# A nanobody against a phage tail assembly protein

The surface this nanobody covered, on a phage tail assembly protein from Enterobacteriaceae, was a stretch of beta strands bordered by loops. Valines lay among charged side chains, offering both nonpolar packing and salt bridges.

Target: MAQDYHHGVRVVEINEGKRGKTEIAEIVLRKPQSGALRGTRLQAIMDMDVGAMMTIIPRISTPALTAQEMAEMDPADLTALSVEVVTFLLKKSVLAGLPTA

Starting nanobody: QVQLVESGGGLVQAGGSLRLSCAASGITFEDYLMAWYRQDPGKQRALVARILDDSDTRYDDSVKGRFTISRDNAKNTVHLQMNSLKPEDTAVYYCNARHLYRDISYWGQGTQVTVSS

Folding the sequences together gives this model.
């Protein structure tokens, strides 16, 4: 399976994650309820807007990432997390056809 | 009181097999990402394998095809089947439980695995 049977949880590998001296190798993302999207626009999320992602990801992550950790995050790691946020908002049948623009 | 108790370590010849077990108590087992880490002297613990469920596992490249992680949620256990063991697999192996929804994790005391030439 490409995902898992925990449909509301994704475990995302982070290559440059640290909290102090401790490495953060994987972050767990939970499927957001609409309340977690508050203060953002759905279109900004679908466009992978960095500001929208920096707002949403801390609300749904374990560990709960701080604003500083989000600001200092390696862009490739931010992209990996952001892709999972977008996929949570889409029905499974749409995922294979999603434009990358 | 949370406890993770590892067993199944020991001395084995190269090419042999071991099965590590970790029994968990004091947690809602299904809410945890379960893992095995190893620690070499003077080094930080390194992920060997972790399991969310039957279809979501991850392995260190050095053990792929030789080790298999599994979990039994009815018995609150996680296992590491270690086949085709090599001397470089020698380490202390630790069970780890990381909560999916809270910033909480637990470690076992570790079990020694020694693979002789």
């Amino acid at each position: 399976m490409a995902q898992d049977y925990h449909h509301g949880v994704r475990v995302v590998e982070i290559n440059e994650g640290k909290r102090g001296k401790t490495e953060i190798a994987e972050i767990v993302l939970r499927k957001p309820q609409s309340g977690a999207l508050r203060g953002t626009r759905l279109q900004a999320i679908m466009d992978m807007d960095v500001g929208a992602m920096m707002t949403i990801i801390p609300r749904i992550s374990t560990p709960a990432l701080t604003a500083q950790e989000m600001a200092e995050m390696d862009p490739a790691d931010l992209t990996a997390l952001s892709v999972e946020v977008v996929t949570f908002l889409l029905k499974k049948s749409v995922l294979a056809g999603l434009p990358t623009a | 009181q949370v406890q993770l108790v590892e067993s199944g370590g020991g001395l084995v010849q190269a090419g042999g097999s071991l099965r590590l077990s970790c029994a968990a108590s004091g947690i809602t087992f299904e809410d945890y990402l379960m893992a095995w880490y190893r620690q070499d002297p003077g080094k930080q613990r390194a992920l060997v394998a972790r399991i969310l469920d039957d279809s979501d596992t991850r392995y260190d490249d050095s053990v792929k095809g030789r080790f298999t992680i599994s979990r039994d949620n009815a018995k609150n256990t996680v296992h590491l089947q270690m086949n085709s063991l090599k001397p470089e697999d020698t380490a202390v192996y630790y069970c780890n439980a990381r909560h999916l929804y809270r910033d909480i994790s637990y470690w076992g005391q570790g079990t020694q695995v020694t693979v002789s030439s």

All structures and outcomes here came from computer prediction, and none was measured at the bench. Residues are numbered sequentially along each chain, without an antibody numbering scheme. Each mutant was compared with the parent, meaning the best design up to that point.

## The CDR2 and CDR3 loops

L52F/L100Y/Y101T was strongly disfavored by the calculation. In the parent, Leu52 lay against the target's His6, Leu100 against its Val28, and Tyr101 against its Val9 and Arg30. Two leucines became bulkier rings and a ring became a small threonine, and the nanobody could no longer be placed reliably.

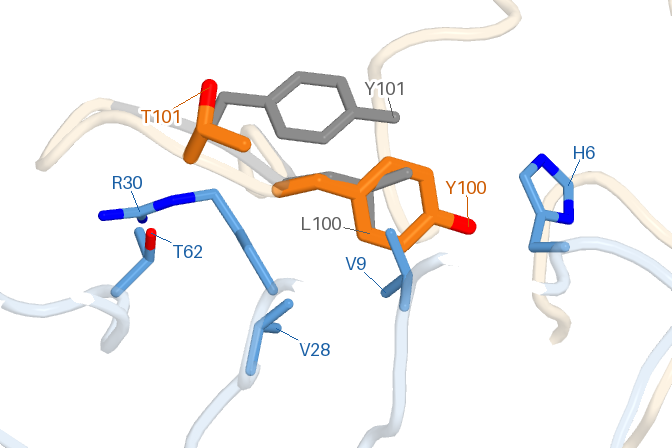
L100Y/Y101T overlaid on the parent's pose near target Val9, Val28 and Arg30, with old side chains gray, new ones orange and target residues blue. The close-ups each come from a single predicted structure, whose polar contacts are dashed; only those that persist from model to model count as bonds in the text.

With D54E/S55I/L100Y, predicted affinity fell sharply, and again no dependable pose emerged. The binder's Asp54 and Ser55 had contributed little contact, so suspicion fell on Leu100, whose site beside target Val28 may not have accommodated a tyrosine.

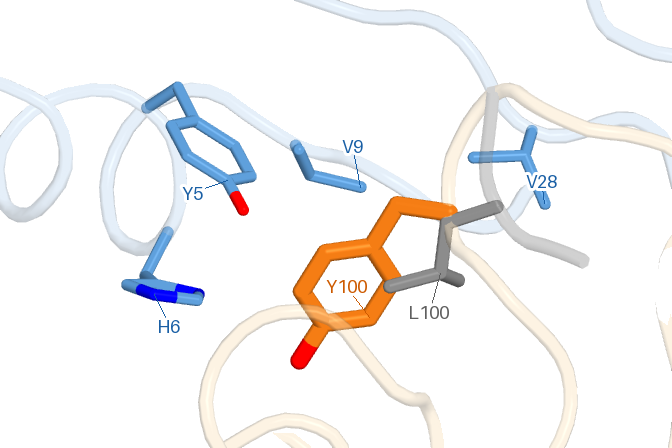
L100Y near target Val9 and Val28.

L33S/Y101W/R102Q was expected to reduce affinity greatly, with its placement uncertain. Leu33 in CDR1 had covered the target's Val11, a job for which serine is small and polar. Tryptophan also enlarged the ring beside target Arg30, while the binder's Arg102 had only grazed the target.

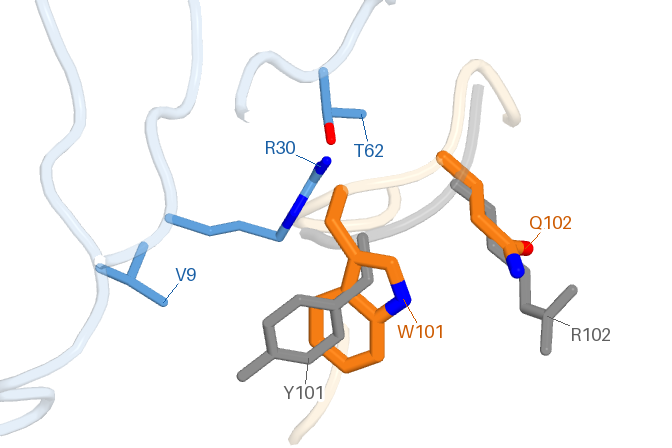
Y101W/R102Q overlaid on the parent's pose near target Val9, Arg30 and Thr62.

For D53M/D56H, predicted affinity was much lower and the pose unresolved. The binder's Asp56 had no steady partner, but Asp53 had hydrogen-bonded to the backbone of target Tyr5 and His6. Methionine is a poor substitute for a carboxylate in that role.

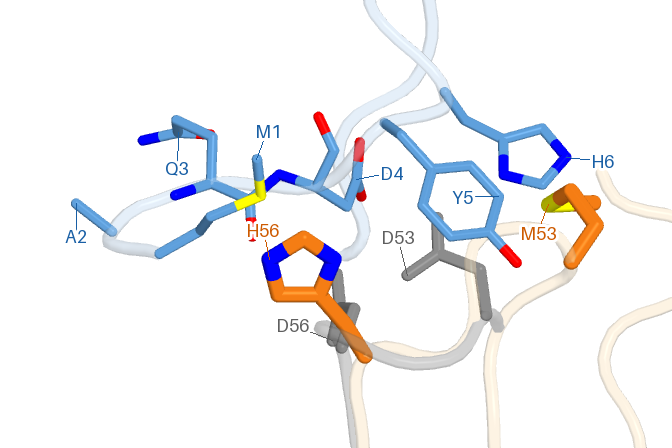
D53M/D56H overlaid on the parent's pose near target Tyr5 and His6.

The calculation heavily disfavored L52F/R98S and settled on no arrangement. The binder's Arg98 had reached the backbone of target Glu26 and Thr62, tying a strand to a loop. Serine was probably too short for that, although the phenylalanine beside target His6 could also have hurt.

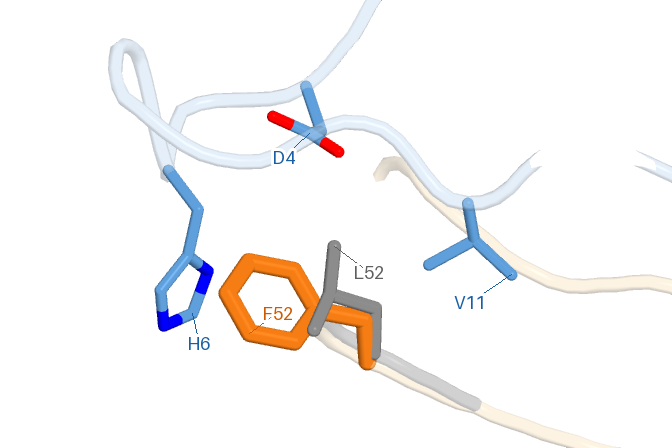
L52F overlaid on the parent's pose near target His6 and Val11.

L52I/D54L lowered predicted affinity. The branched Ile52 only brushed the target's His6, and Leu54 found no steady partner. The nanobody shifted: its framework met target Lys21 and Thr22, while Leu33 and Leu100 lost their packing on target Val11 and Val28.

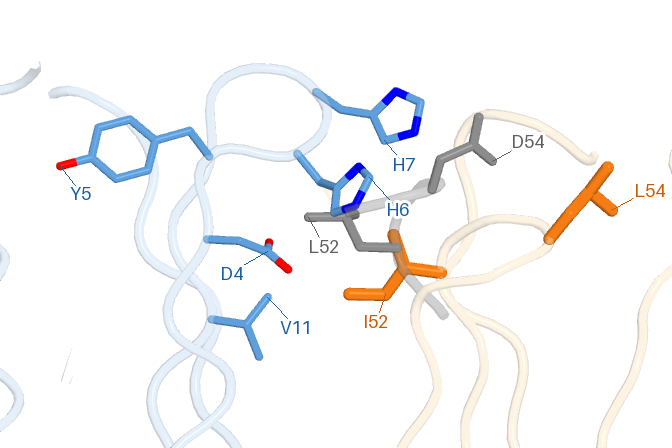
L52I/D54L near target Tyr5, His6 and Val11.

Predicted affinity dropped steeply for S55D/Y101N/D103G, which had no convincing pose. Glycine removed the binder's salt bridge to target Arg19 and its side-chain packing on Pro63, while asparagine removed the ring facing target Val9 and Arg30. Either loss might have loosened CDR3.

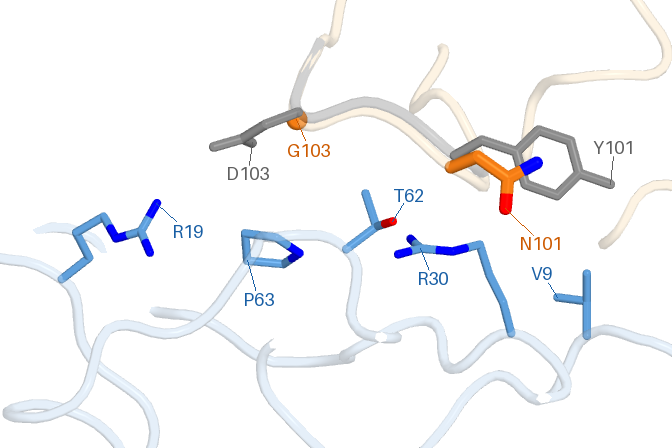
Y101N/D103G overlaid on the parent's pose near target Arg19, Arg30 and Pro63.

S55G/Y101F was disfavored as well. Phe101 kept the target's Val9 but traded Arg30 for His7, and Gly55 lost serine's faint touch on target Tyr5. The nanobody again slid, bringing its framework to target Lys21 and Thr22. Both changes removed a hydroxyl, and which one mattered stayed unclear.

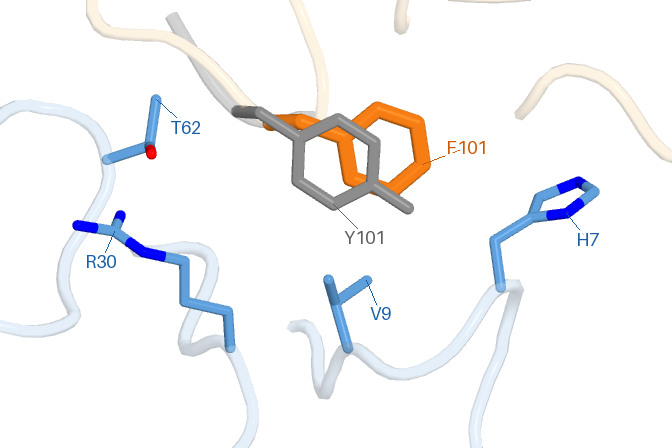
Y101F near target His7, Val9 and Arg30.

D54E/L100I/R102P was expected to reduce affinity substantially and gave no trustworthy pose. The binder's Leu100 had hydrogen-bonded through its backbone to target Thr62. A beta-branched isoleucine there, with a rigid proline nearby, may have distorted the loop.

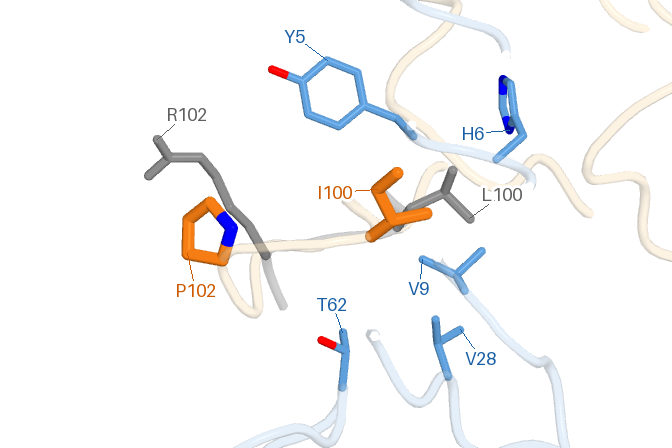
L100I/R102P near target Val28 and Thr62.

## Contacts along the strands and their edges

Predicted affinity was far lower with L33F/L52N, whose position on the target was undetermined. Both leucines had supplied nonpolar packing, on target Val11 and His6 respectively. A rigid ring and a polar amide were plausibly poor replacements.

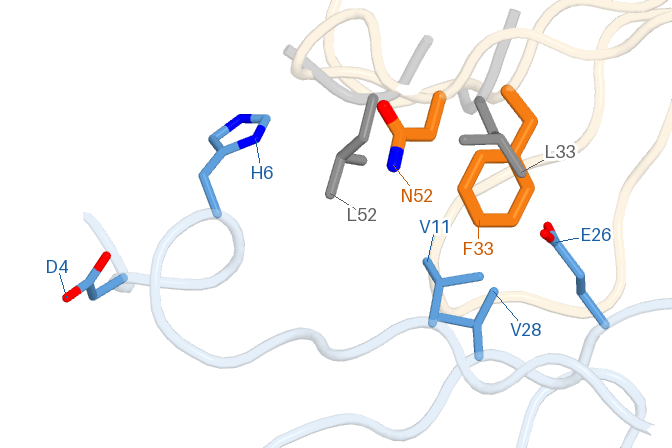
L33F/L52N near target His6 and Val11.

With D53S/D54E/I104A, predicted affinity fell. Ser53 lost aspartate's hold on the backbone of target Tyr5 and His6, and neither of the other new residues made steady contact. Farther away, the binder lost its packing on target Val11 and its salt bridge to Arg19, suggesting that Asp53 had helped steady the whole interface.

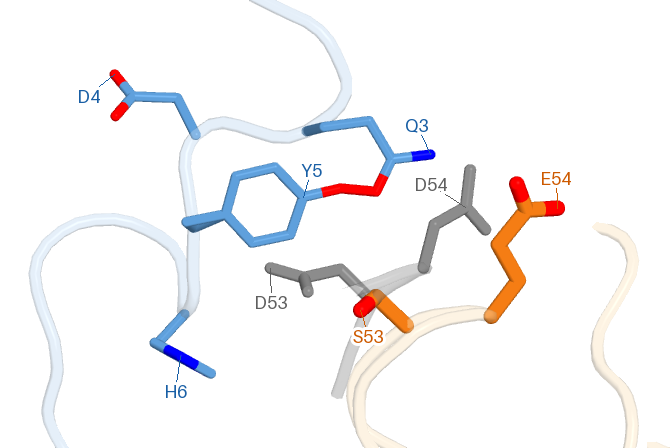
D53S/D54E near target Tyr5 and His6.

D56L/R58S was strongly disfavored, with no reliable placement. The binder's Arg58 had formed salt bridges with target Glu13 and Glu26. Serine had neither the charge nor the reach for this acidic patch, making it the likelier cause.

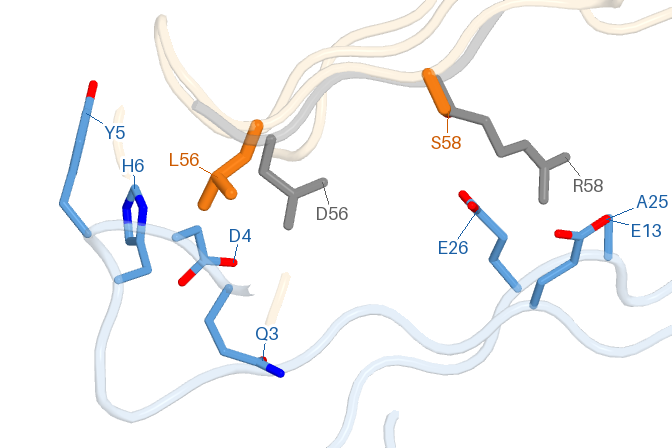
D56L/R58S overlaid on the parent's pose near target Glu13 and Glu26.

D54L/R98L brought a large fall in predicted affinity and left the pose in doubt. Leucine's side chain cannot donate the hydrogen bonds that Arg98 had made to the backbone of target Glu26 and Thr62. The starting design remained the parent.

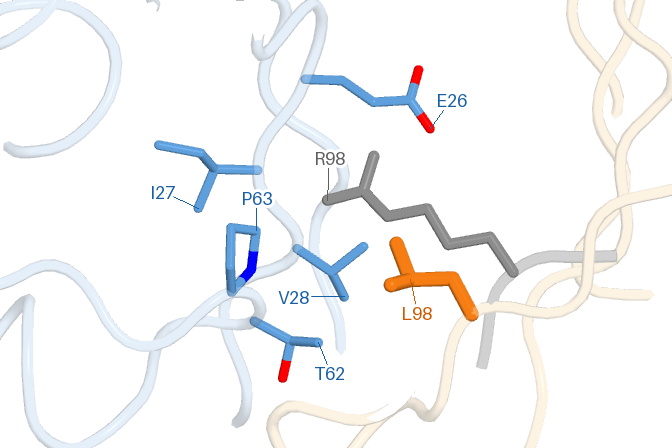
R98L near target Glu26 and Thr62.

## CDR1, CDR2 and the target's N-terminal region

With E30F/R102K, predicted affinity rose. Glu30 in CDR1 had hardly reached the target's His6, whereas Phe30 packed on Asp4 and His6 and made a backbone hydrogen bond to His6. The binder's Ser55 also settled against target Tyr5. Lys102 skimmed target Thr62 just as arginine had, so the ring was the likelier source of the gain, perhaps helped by removing a negative charge near target Asp4. This mutant became the parent.

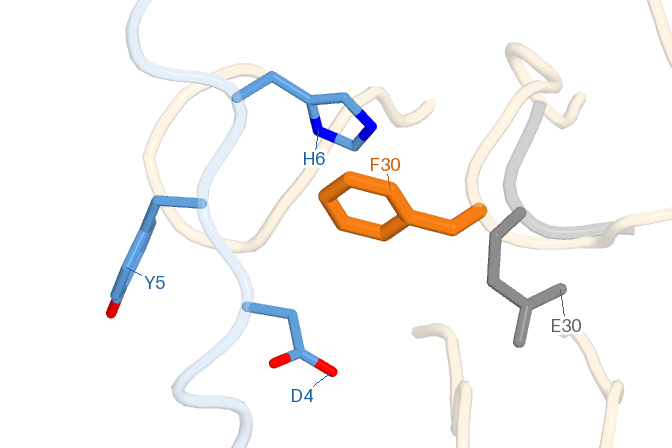
E30F near target Asp4 and His6.

L33V/D56Q/K102E was expected to reduce affinity markedly, and its pose could not be pinned down. Valine shortened the side chain covering target Val11, and glutamate reversed a charge in CDR3. The binder's Asp56 had only grazed that valine, and glutamine's effect could not be separated from the others.

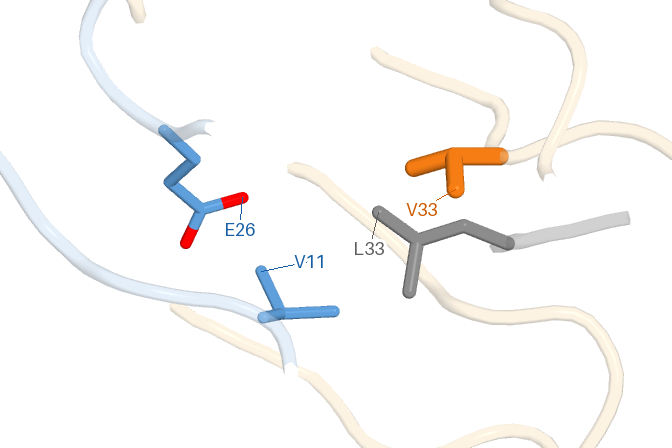
L33V near target Val11 and Glu26.

D54L/D56Q/H99N was favored by the calculation. Both aspartates had been marginal, but Leu54 now packed on target Gln3 and Tyr5. Gln56, longer and able to donate as well as accept hydrogen bonds, engaged the backbone of target Val9 and Val11 and lay against Arg10. Asn99, like histidine, scarcely met target Thr62.

Elsewhere, the binder's Leu52 gained target Val11, and framework Asn73 hydrogen-bonded to target Asp4. Its Asp53 lost a hydrogen bond to target His6, though it still held that residue's backbone, and its Tyr101 left target Val9. D54L and D56Q had each appeared in disfavored mutants, so their value apparently depended on their company. All three changes were carried forward.

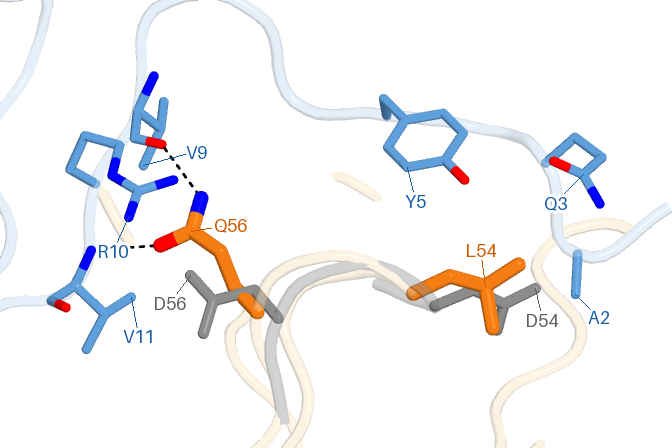
D54L/D56Q near target Gln3, Tyr5, Val9, Arg10 and Val11.

For L33W/L54W, predicted affinity was much lower. Trp33 left the target's Val11 for Glu26 and Val28, and Trp54 kept target Tyr5 but lost Gln3. The large rings still touched the target, but seemingly fitted less well than the leucines.

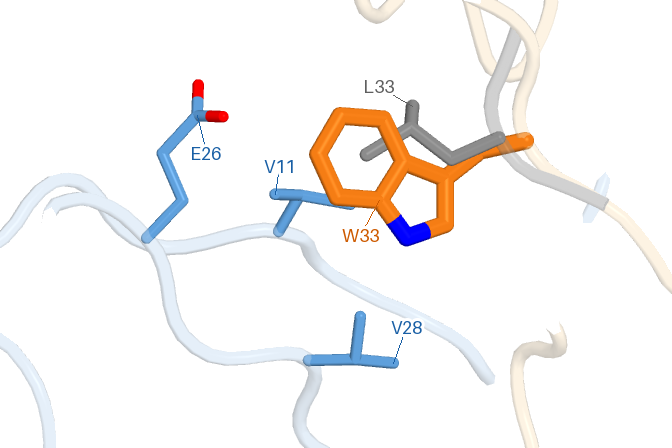
L33W near target Val11, Glu26 and Val28.

The calculation disfavored L33Y/R98Q. Tyr33 packed on target Val11 and Val28 and hydrogen-bonded to Glu26, but the shorter, neutral Gln98 lost arginine's bonds to the target backbone. The binder's Leu54 also slipped off target Gln3. Whatever tyrosine offered did not appear to cover these losses.

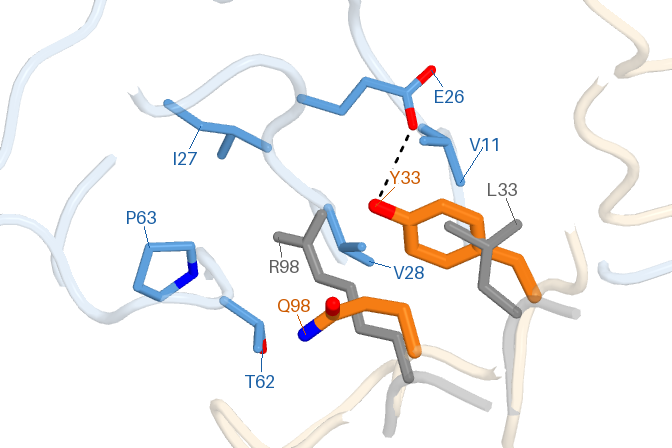
L33Y/R98Q near target Val11, Glu26, Val28 and Thr62.

Predicted affinity declined with F30Y/L54M/K102N. Tyr30 still packed on target His6 but lost the backbone hydrogen bond and the contact with Asp4. Flexible Met54 found no steady partner, and Asn102 stayed peripheral. New CDR3 contacts with target Thr62 apparently did not offset these losses and others at target Val11 and Glu26.

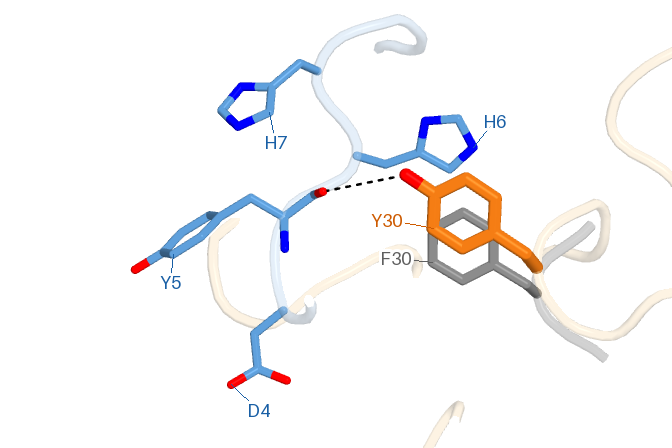
F30Y near target Asp4 and His6.

## What the surface asked of a binder

The best design carried E30F/D54L/D56Q/H99N/R102K. Its predicted affinity was far higher than that of the start, and its interface was modelled with confidence.

Final nanobody: QVQLVESGGGLVQAGGSLRLSCAASGITFFDYLMAWYRQDPGKQRALVARILDLSQTRYDDSVKGRFTISRDNAKNTVHLQMNSLKPEDTAVYYCNARNLYKDISYWGQGTQVTVSS

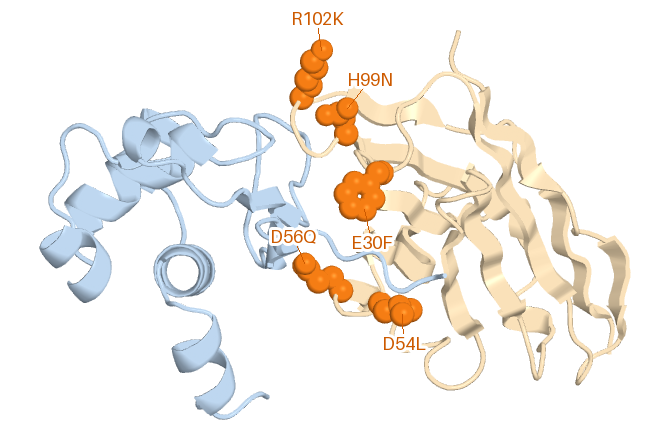
The final complex, with the target pale blue, the binder pale orange and side chains that differ from the start as orange spheres.

Every mutant combined changes, so preferences at single positions remain inferences. The predictions favored positive charge at binder positions 50 and 58 against the target's acidic patch of Glu13 and Glu26, and aspartate at 103 against its Arg19. They also favored side chains that hydrogen-bonded to the target backbone: the binder's Asp53, Gln56 and Arg98.

For packing, they favored leucines at 33, 52 and 100 over the target's valines, and tyrosine at 101 against its Arg30. Along the target's N-terminal loop, they favored phenylalanine at 30 and leucine at 54, where acidic residues had made little contact.

They argued against resizing or rebranching those leucines, giving up the salt bridges, or replacing Asp53 or Arg98. The favored mutants kept the central contacts and added packing and hydrogen bonds from positions that had been nearly idle.